# Side-chain changes at the interface of a VapC minibinder

The target is VapC, a bacterial ribonuclease of the toxin–antitoxin systems. The binding site combines a hydrophobic patch formed by helices and strands with neighboring loops and a helical face bearing charged side chains.

Target sequence: MIAFLDATAVIYAVEGTAVWAEALKQQLRQLAISDESSAGGLQLAISRLSWLECRVGPLRRQDAAALARFDAFFLHPDLEWVELSPAVVERATLLRARHNLRTPDALQAASCLQLGADTVMVTGDAGFQRVPALRLALVNGDEGGE

The binder is an 85-residue miniprotein with three helices.

Starting sequence: EEIEEEFARYFFLMRIMFENIYRKKGRSALLSTLGKYFRRSVERHREEIEELSSGRSREEVEPVLAAQLIAFGAHLMSILKEILA

Every structure and binding outcome described here is computed, and nothing has been measured. Each round mutates the parent, meaning the best design so far. Mutations always belong to the binder, and target residues are identified as such.

## The hydrophobic patch and its bordering loops

Round 1 combines Ile16Gln, Lys36His and Ser54Ala. Binder Ile16 rests against target Leu28, Leu42 and Leu44, binder Lys36 meets target Pro77, and binder Ser54 has no consistent partner. The variant is predicted to bind far less avidly than the parent and has no reliable bound arrangement. A polar amide among leucines is a plausible cause, although it is not tested alone.

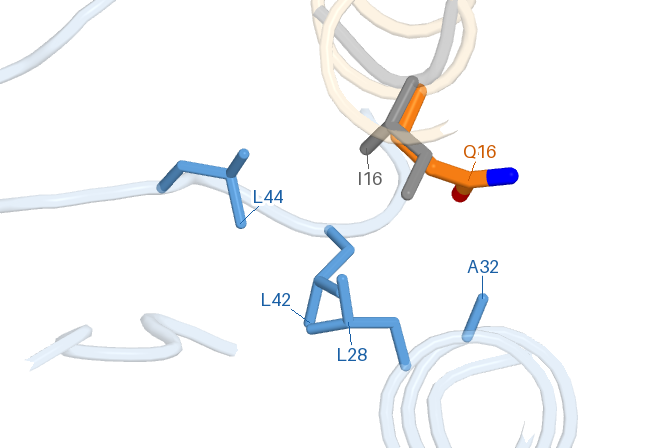
Ile16Gln is shown near target Leu28, Leu42 and Leu44, with the old side chain gray, the new one orange and target residues blue. In every panel, a dashed line is a polar contact in that particular model; the text goes by what most predictions agree on, which may be fewer bonds.

Round 2 makes Leu13Met, Tyr37Met and Glu51Arg. Binder Leu13 contacts target Leu5, Leu44 and Phe73. The tyrosine hydrogen-bonds to the backbone of target Ala72 and covers target Leu75, His76 and Pro77, while the glutamate pairs with target Arg55. The computed outcome is strongly negative for binding, and the binder's placement becomes uncertain. Losing the ring and turning a salt bridge into a like-charge pairing may both contribute.

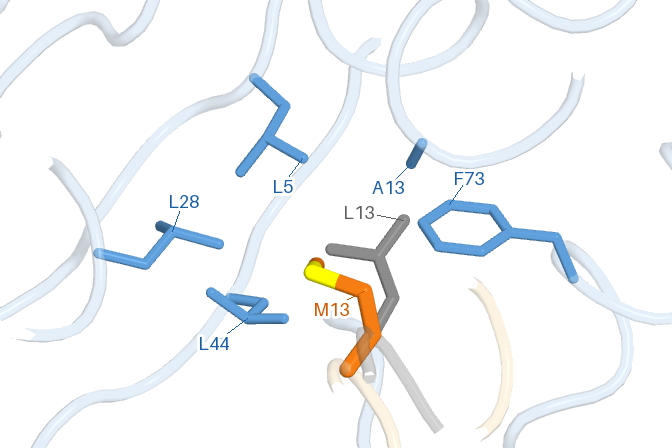
Leu13Met is shown with target Leu5, Leu44 and Phe73.

Round 3 pairs Phe18Tyr with Arg40Ala. Binder Phe18 touches target His76, and binder Arg40 lies along target Leu75 and Pro77, hydrogen-bonding to the leucine's backbone. The variant's modelled grip is looser than before. The tyrosine keeps the histidine contact, but the alanine only grazes target Leu75, suggesting that the arginine's reach matters. Binder Ile16 also loses target Leu44, and binder Glu51 loses its salt bridge.

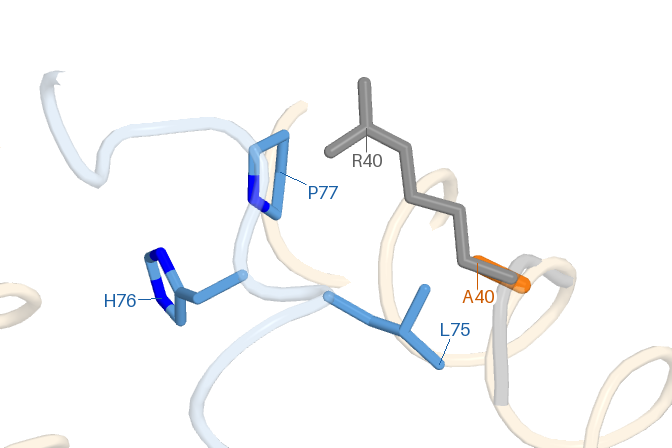
Arg40Ala is shown with target Leu75, His76 and Pro77.

Round 4 introduces Met17Phe and Asn20Ile in helix 1. Binder Met17 sits among target Leu44, Phe73, His76, Asp78 and Leu79, while binder Asn20 touches target Leu42 and hydrogen-bonds to target Gln43 and Asp78. The variant is expected to bind much less avidly than the parent, and no dependable complex emerges. A rigid ring may not fit where methionine bends, and isoleucine cannot replace the amide's hydrogen bonds.

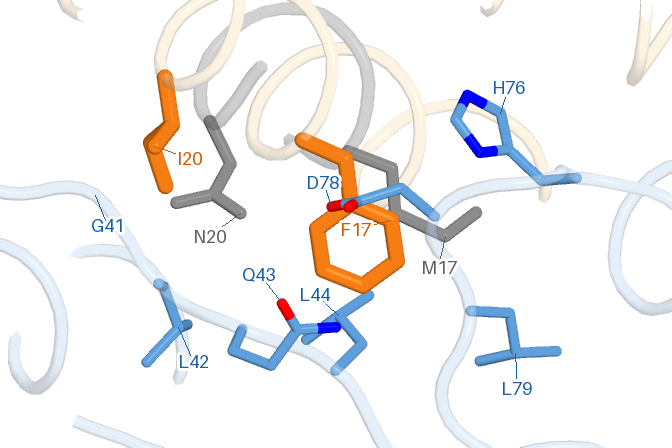
Met17Phe and Asn20Ile are overlaid on the parent's pose near target Leu42, Gln43, Leu44 and Asp78.

Round 5 tests Met17His in the same pocket with Arg44Trp in helix 2. Binder Arg44 touches target Leu75 and forms a salt bridge with target Asp71, close to target Arg55. The computed effect on binding is strongly negative, leaving the new contacts unresolved. Histidine may be too polar for the pocket, and tryptophan gives up the charge pairing.

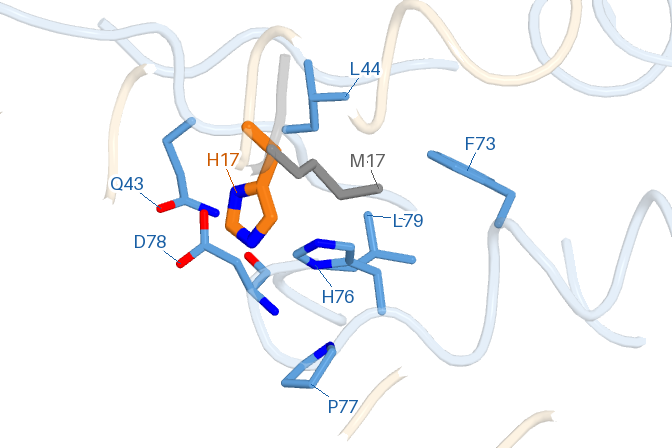
Met17His is overlaid on the parent's pose among target Leu44, Phe73, His76 and Leu79.

Round 6 combines Ile16Leu, at the target's leucine cluster, with Thr33Tyr, whose threonine touches target Pro77. The predicted grip is far looser than before, with no well-defined docking. The altered branching or the bulky ring could disturb the fit, but the contacts cannot distinguish them.

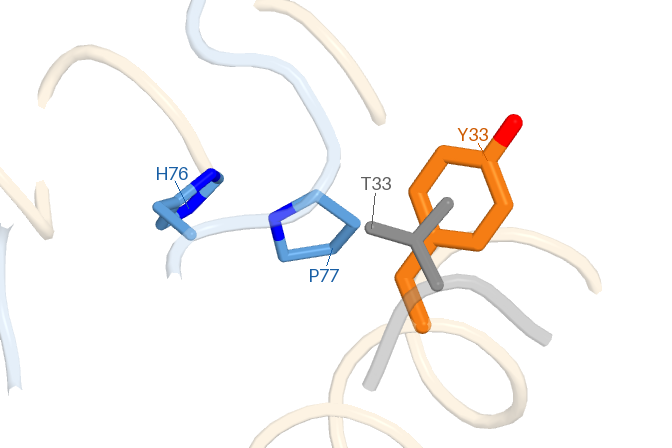
Thr33Tyr is shown with target His76 and Pro77.

Round 7 makes Met14Arg, Met17Gln and Phe72Ile. Binder Met14 contacts target Ala72, Phe73 and His76, beside the pocket holding binder Met17, and binder Phe72 reaches target Ala72 from helix 3. The variant is predicted to bind far less avidly than the parent and cannot be placed reliably. Putting a charge and an amide against largely nonpolar surface is the likely cost.

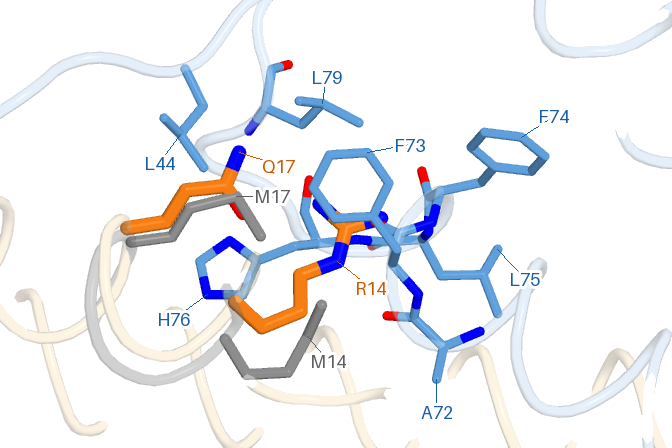
Met17Gln and Met14Arg are overlaid on the parent's pose near target Leu44, Ala72, Phe73 and His76.

## The helical faces and the loop around target Pro77

Round 8 introduces Tyr10Arg, Glu48Arg and Leu52Pro. Binder Tyr10 touches target Val14 and Arg69, binder Glu48 meets target Leu67 and the like-charged Asp71, and binder Leu52 contacts target Ala64 and Leu67. The computed outcome is about flat for binding, so the starting design remains the parent.

Binder Arg10 hydrogen-bonds to the backbone of target Val14 and Gly16, and binder Arg48 forms a salt bridge with target Asp71, though near target Arg55. The proline makes no lasting contact, and helix 1 gains packing at target Ala13 while losing some at target Leu42 and Phe73. Gains and losses may cancel.

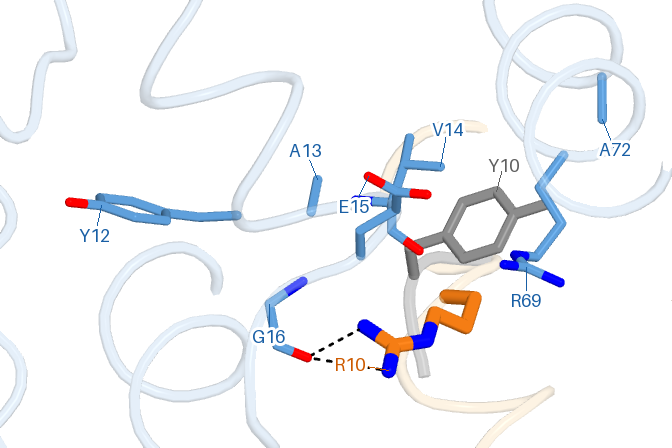
Tyr10Arg is shown with target Val14, Glu15, Gly16 and Arg69.

Round 9 combines Arg9Gln, Met14Ile and Tyr37His. Binder Arg9 only brushes target Ala13 and Ala21. The methionine lies on target Ala72, Phe73 and His76, and the tyrosine spans target Ala72 and Leu75 through Pro77. The modelled grip is tighter than before, and this variant becomes the parent.

Binder Gln9 hydrogen-bonds to the backbone of target Gly16 and rests on target Ala21, while binder Ile14 keeps target Ala72 and Phe73. Binder His37 retains the backbone hydrogen bond to target Ala72 and adds one to target His76. Elsewhere, contacts form with target Trp51, Ala64 and Ala68, although binder Ile16 and Met17 lose some packing. The added backbone bonds may explain the gain, but no single mutation can be credited.

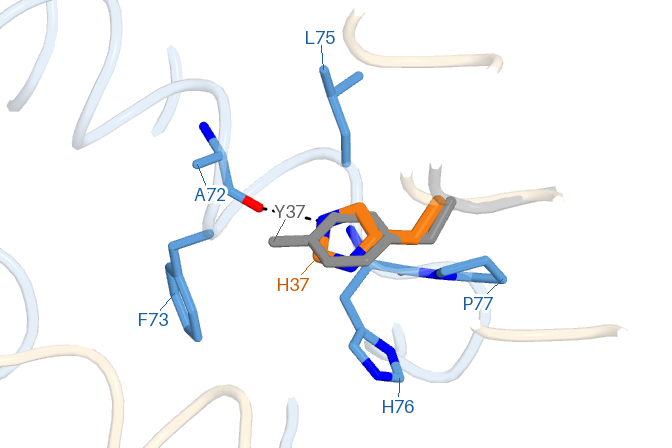
Tyr37His is shown with target Ala72, Leu75, His76 and Pro77.

Round 10 applies Phe12Gly, Met17Ala and Glu48Met to the new parent. Binder Phe12 lies on target Leu24 and Lys25, binder Met17 fills its pocket, and binder Glu48 touches target Leu67. The computed result is strongly negative for binding, with no trustworthy bound structure. Truncating large hydrophobic side chains probably leaves gaps beneath helix 1.

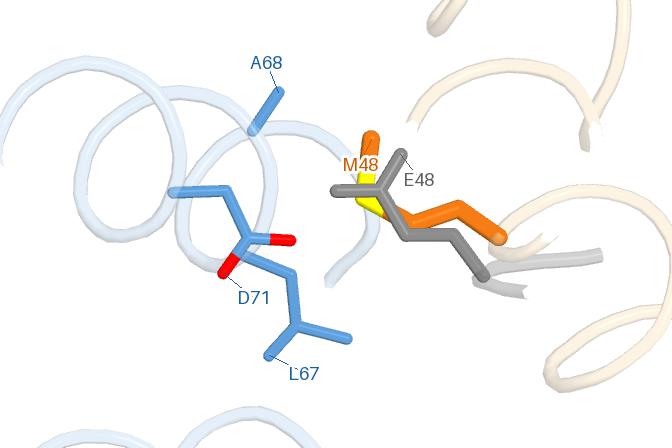
Glu48Met is shown with target Leu67, Ala68 and Asp71.

Round 11 pairs Ile21Phe with His37Lys. Binder Ile21 touches target Asp78, and binder His37 lies on target Leu75 through Pro77 while bonding to the backbone. The predicted grip is far looser than before, and the interface is unresolved. A flexible lysine may be a poor substitute for the ring, and phenylalanine may crowd the loop.

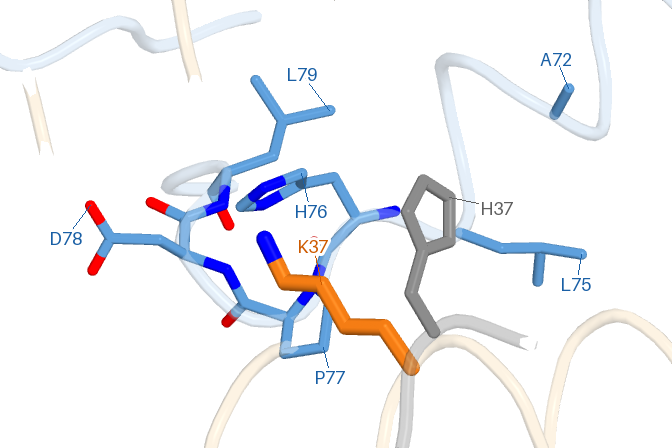
His37Lys is overlaid on the parent's pose near target Ala72, His76, Pro77 and Asp78.

Round 12 makes Phe7Ile and Gln68Glu. Binder Phe7 leans on target Arg69, and binder Gln68 on target Ala65 and Ala68. The variant is expected to bind much less avidly than the parent, with no settled position on the target. Possible causes are the loss of an aromatic face against arginine and the burial of a charge against alanines.

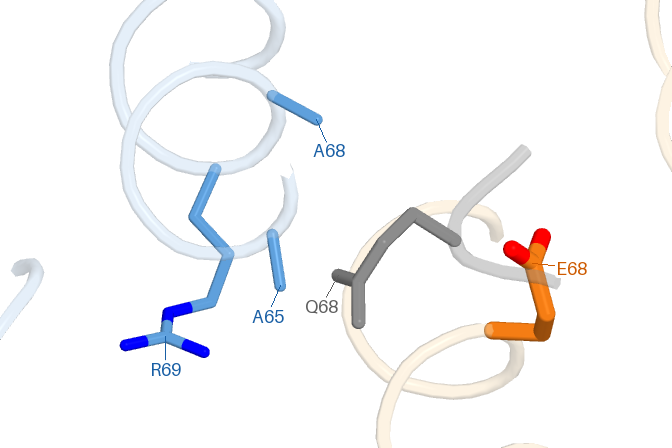
Gln68Glu is shown with target Ala65, Ala68 and Arg69.

Round 13 combines His37Lys, Glu48Arg and Arg56Leu. The histidine holds the target Pro77 loop, the glutamate touches target Leu67, and binder Arg56 reaches target Gln62 from a loop. The computed outcome is strongly negative for binding, and new contacts cannot be assigned. Because Glu48Arg also appears in the neutral round 8, suspicion falls more on the other mutations, particularly the lysine shared with round 11.

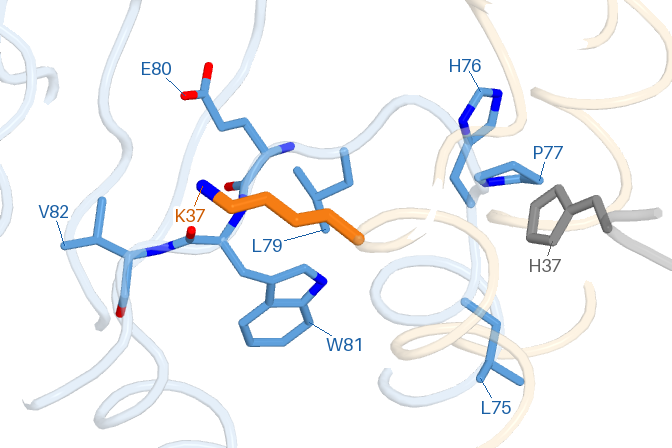
His37Lys is overlaid on the parent's pose near target Leu75, His76, Pro77 and Leu79.

## The target's Gly40 and Pro77 loops and binder helix 3

Round 14 introduces Asn20Leu, His37Leu and Phe72Ala. In this parent, binder Asn20 hydrogen-bonds to the backbone of target Gly40, the histidine to that of target Ala72 and His76, and the phenylalanine touches target Ala72. The modelled grip is far looser than before, without a credible docked arrangement. Neither leucine side chain can hydrogen-bond, and alanine may be too short to maintain packing.

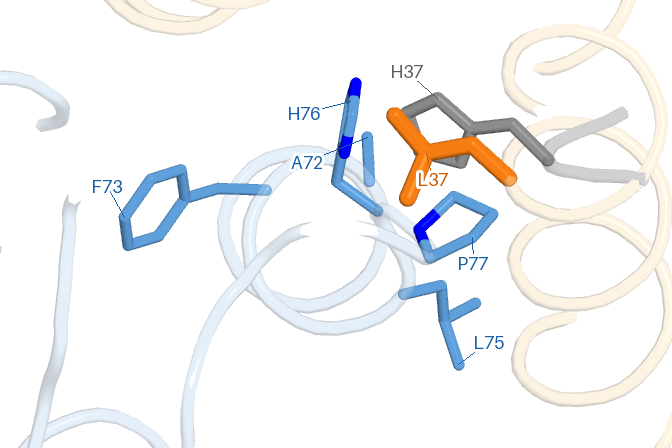
His37Leu is overlaid on the parent's pose near target Ala72, Leu75, His76 and Pro77.

Round 15 tests Ile21Thr and His37Thr, replacing side chains that rest on target Asp78 and on target Leu75 through Pro77, respectively. The variant is predicted to bind less avidly than the parent. Binder Thr21 gains a hydrogen bond to target Asp78, but binder Thr37 scarcely reaches target His76 and Pro77. The new bond apparently fails to offset the histidine's lost packing and backbone bonds.

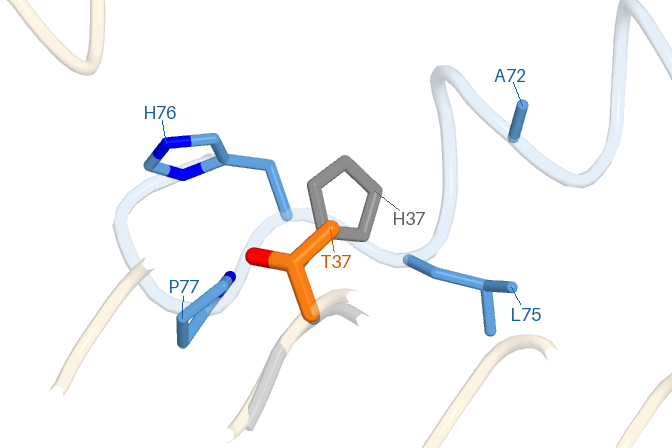
His37Thr is shown with target Ala72, Leu75, His76 and Pro77.

Round 16 pairs Arg40Phe with Leu65Tyr. Binder Arg40 bonds to the backbone of target Leu75 and touches target Pro77, while binder Leu65 meets target Ala64. The computed effect on binding is strongly negative, and the bound geometry is uncertain. As in round 3, losing the arginine's hydrogen bond may matter, and the larger tyrosine could add strain.

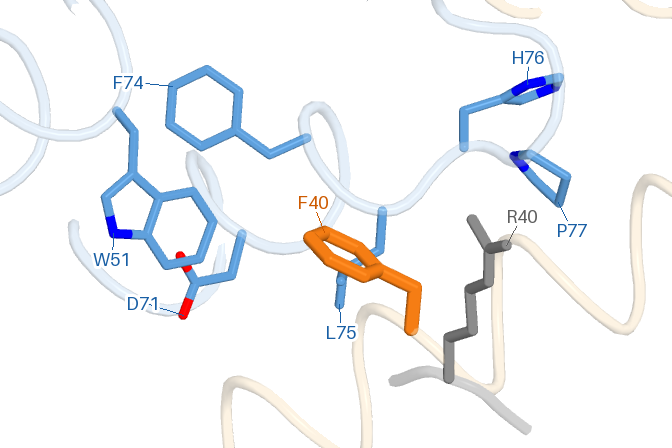
Arg40Phe is overlaid on the parent's pose near target Leu75, His76 and Pro77.

Round 17 makes Asn20Ser and Phe72Leu. The asparagine bonds to the backbone of target Gly40, and the phenylalanine rests on target Ala72. The predicted grip is tighter than before, and both mutations are kept. Binder Ser20 only skims target Gly40, Gly41 and Leu42, binder Leu72 preserves the alanine contact, and binder Leu13 loses target Leu44. These contacts do not explain the gain, although smaller side chains may let the helices settle more easily.

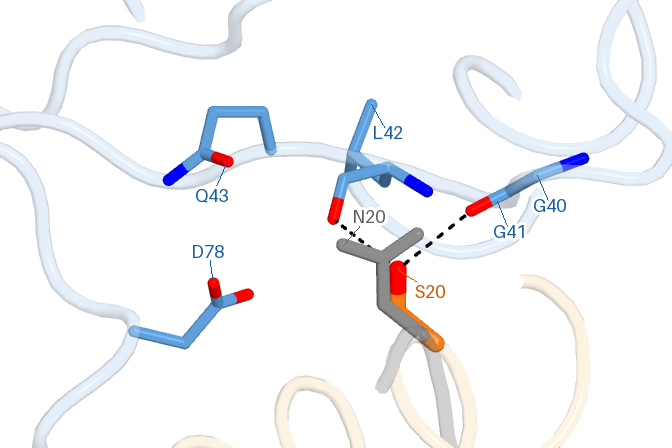
Asn20Ser is shown with target Gly40, Gly41 and Leu42.

## The whole interface

The round 17 variant is the best overall, carrying Arg9Gln, Met14Ile, Asn20Ser, Tyr37His and Phe72Leu. It is predicted to bind far better than the starting design, and its interface is modelled with confidence.

Final sequence: EEIEEEFAQYFFLIRIMFESIYRKKGRSALLSTLGKHFRRSVERHREEIEELSSGRSREEVEPVLAAQLIALGAHLMSILKEILA

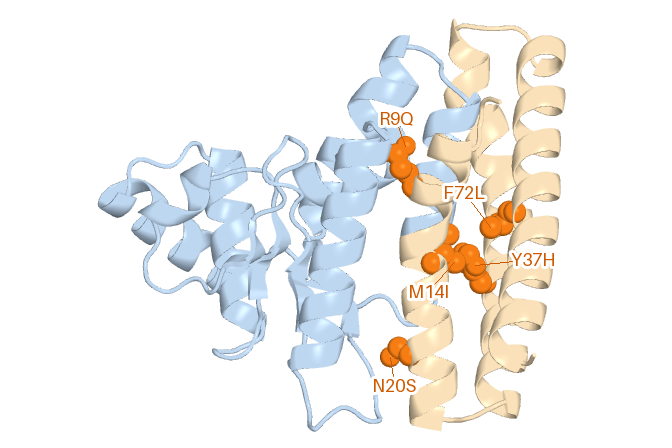
The final complex is shown with the target pale blue, the binder pale orange and side chains that differ from the start as orange spheres.

Because every round changes several residues, preferences at single positions are inferences. The predictions favor a hydrophobic face on helix 1, with binder Phe12, Leu13, Ile14, Ile16 and Met17 covering the patch around target Leu28, Leu44 and Phe73. Position 17 appears to need a long, flexible, nonpolar side chain, as every variant replacing its methionine fares far worse.

Around that patch, the predictions favor side chains that both pack and hydrogen-bond to the target backbone: glutamine at binder position 9, a polar ring such as histidine at 37, and arginine at 40. Binder Glu6, Glu19, Arg44 and Glu51 complement target Arg69, Arg29, Asp71 and Arg55, respectively. A small polar residue at binder position 20 and leucine at 72 suit the site together.

The predictions weigh against making the hydrophobic face polar or truncating it, placing large aliphatic residues at binder position 20, and removing the ring at 37 or the arginine at 40.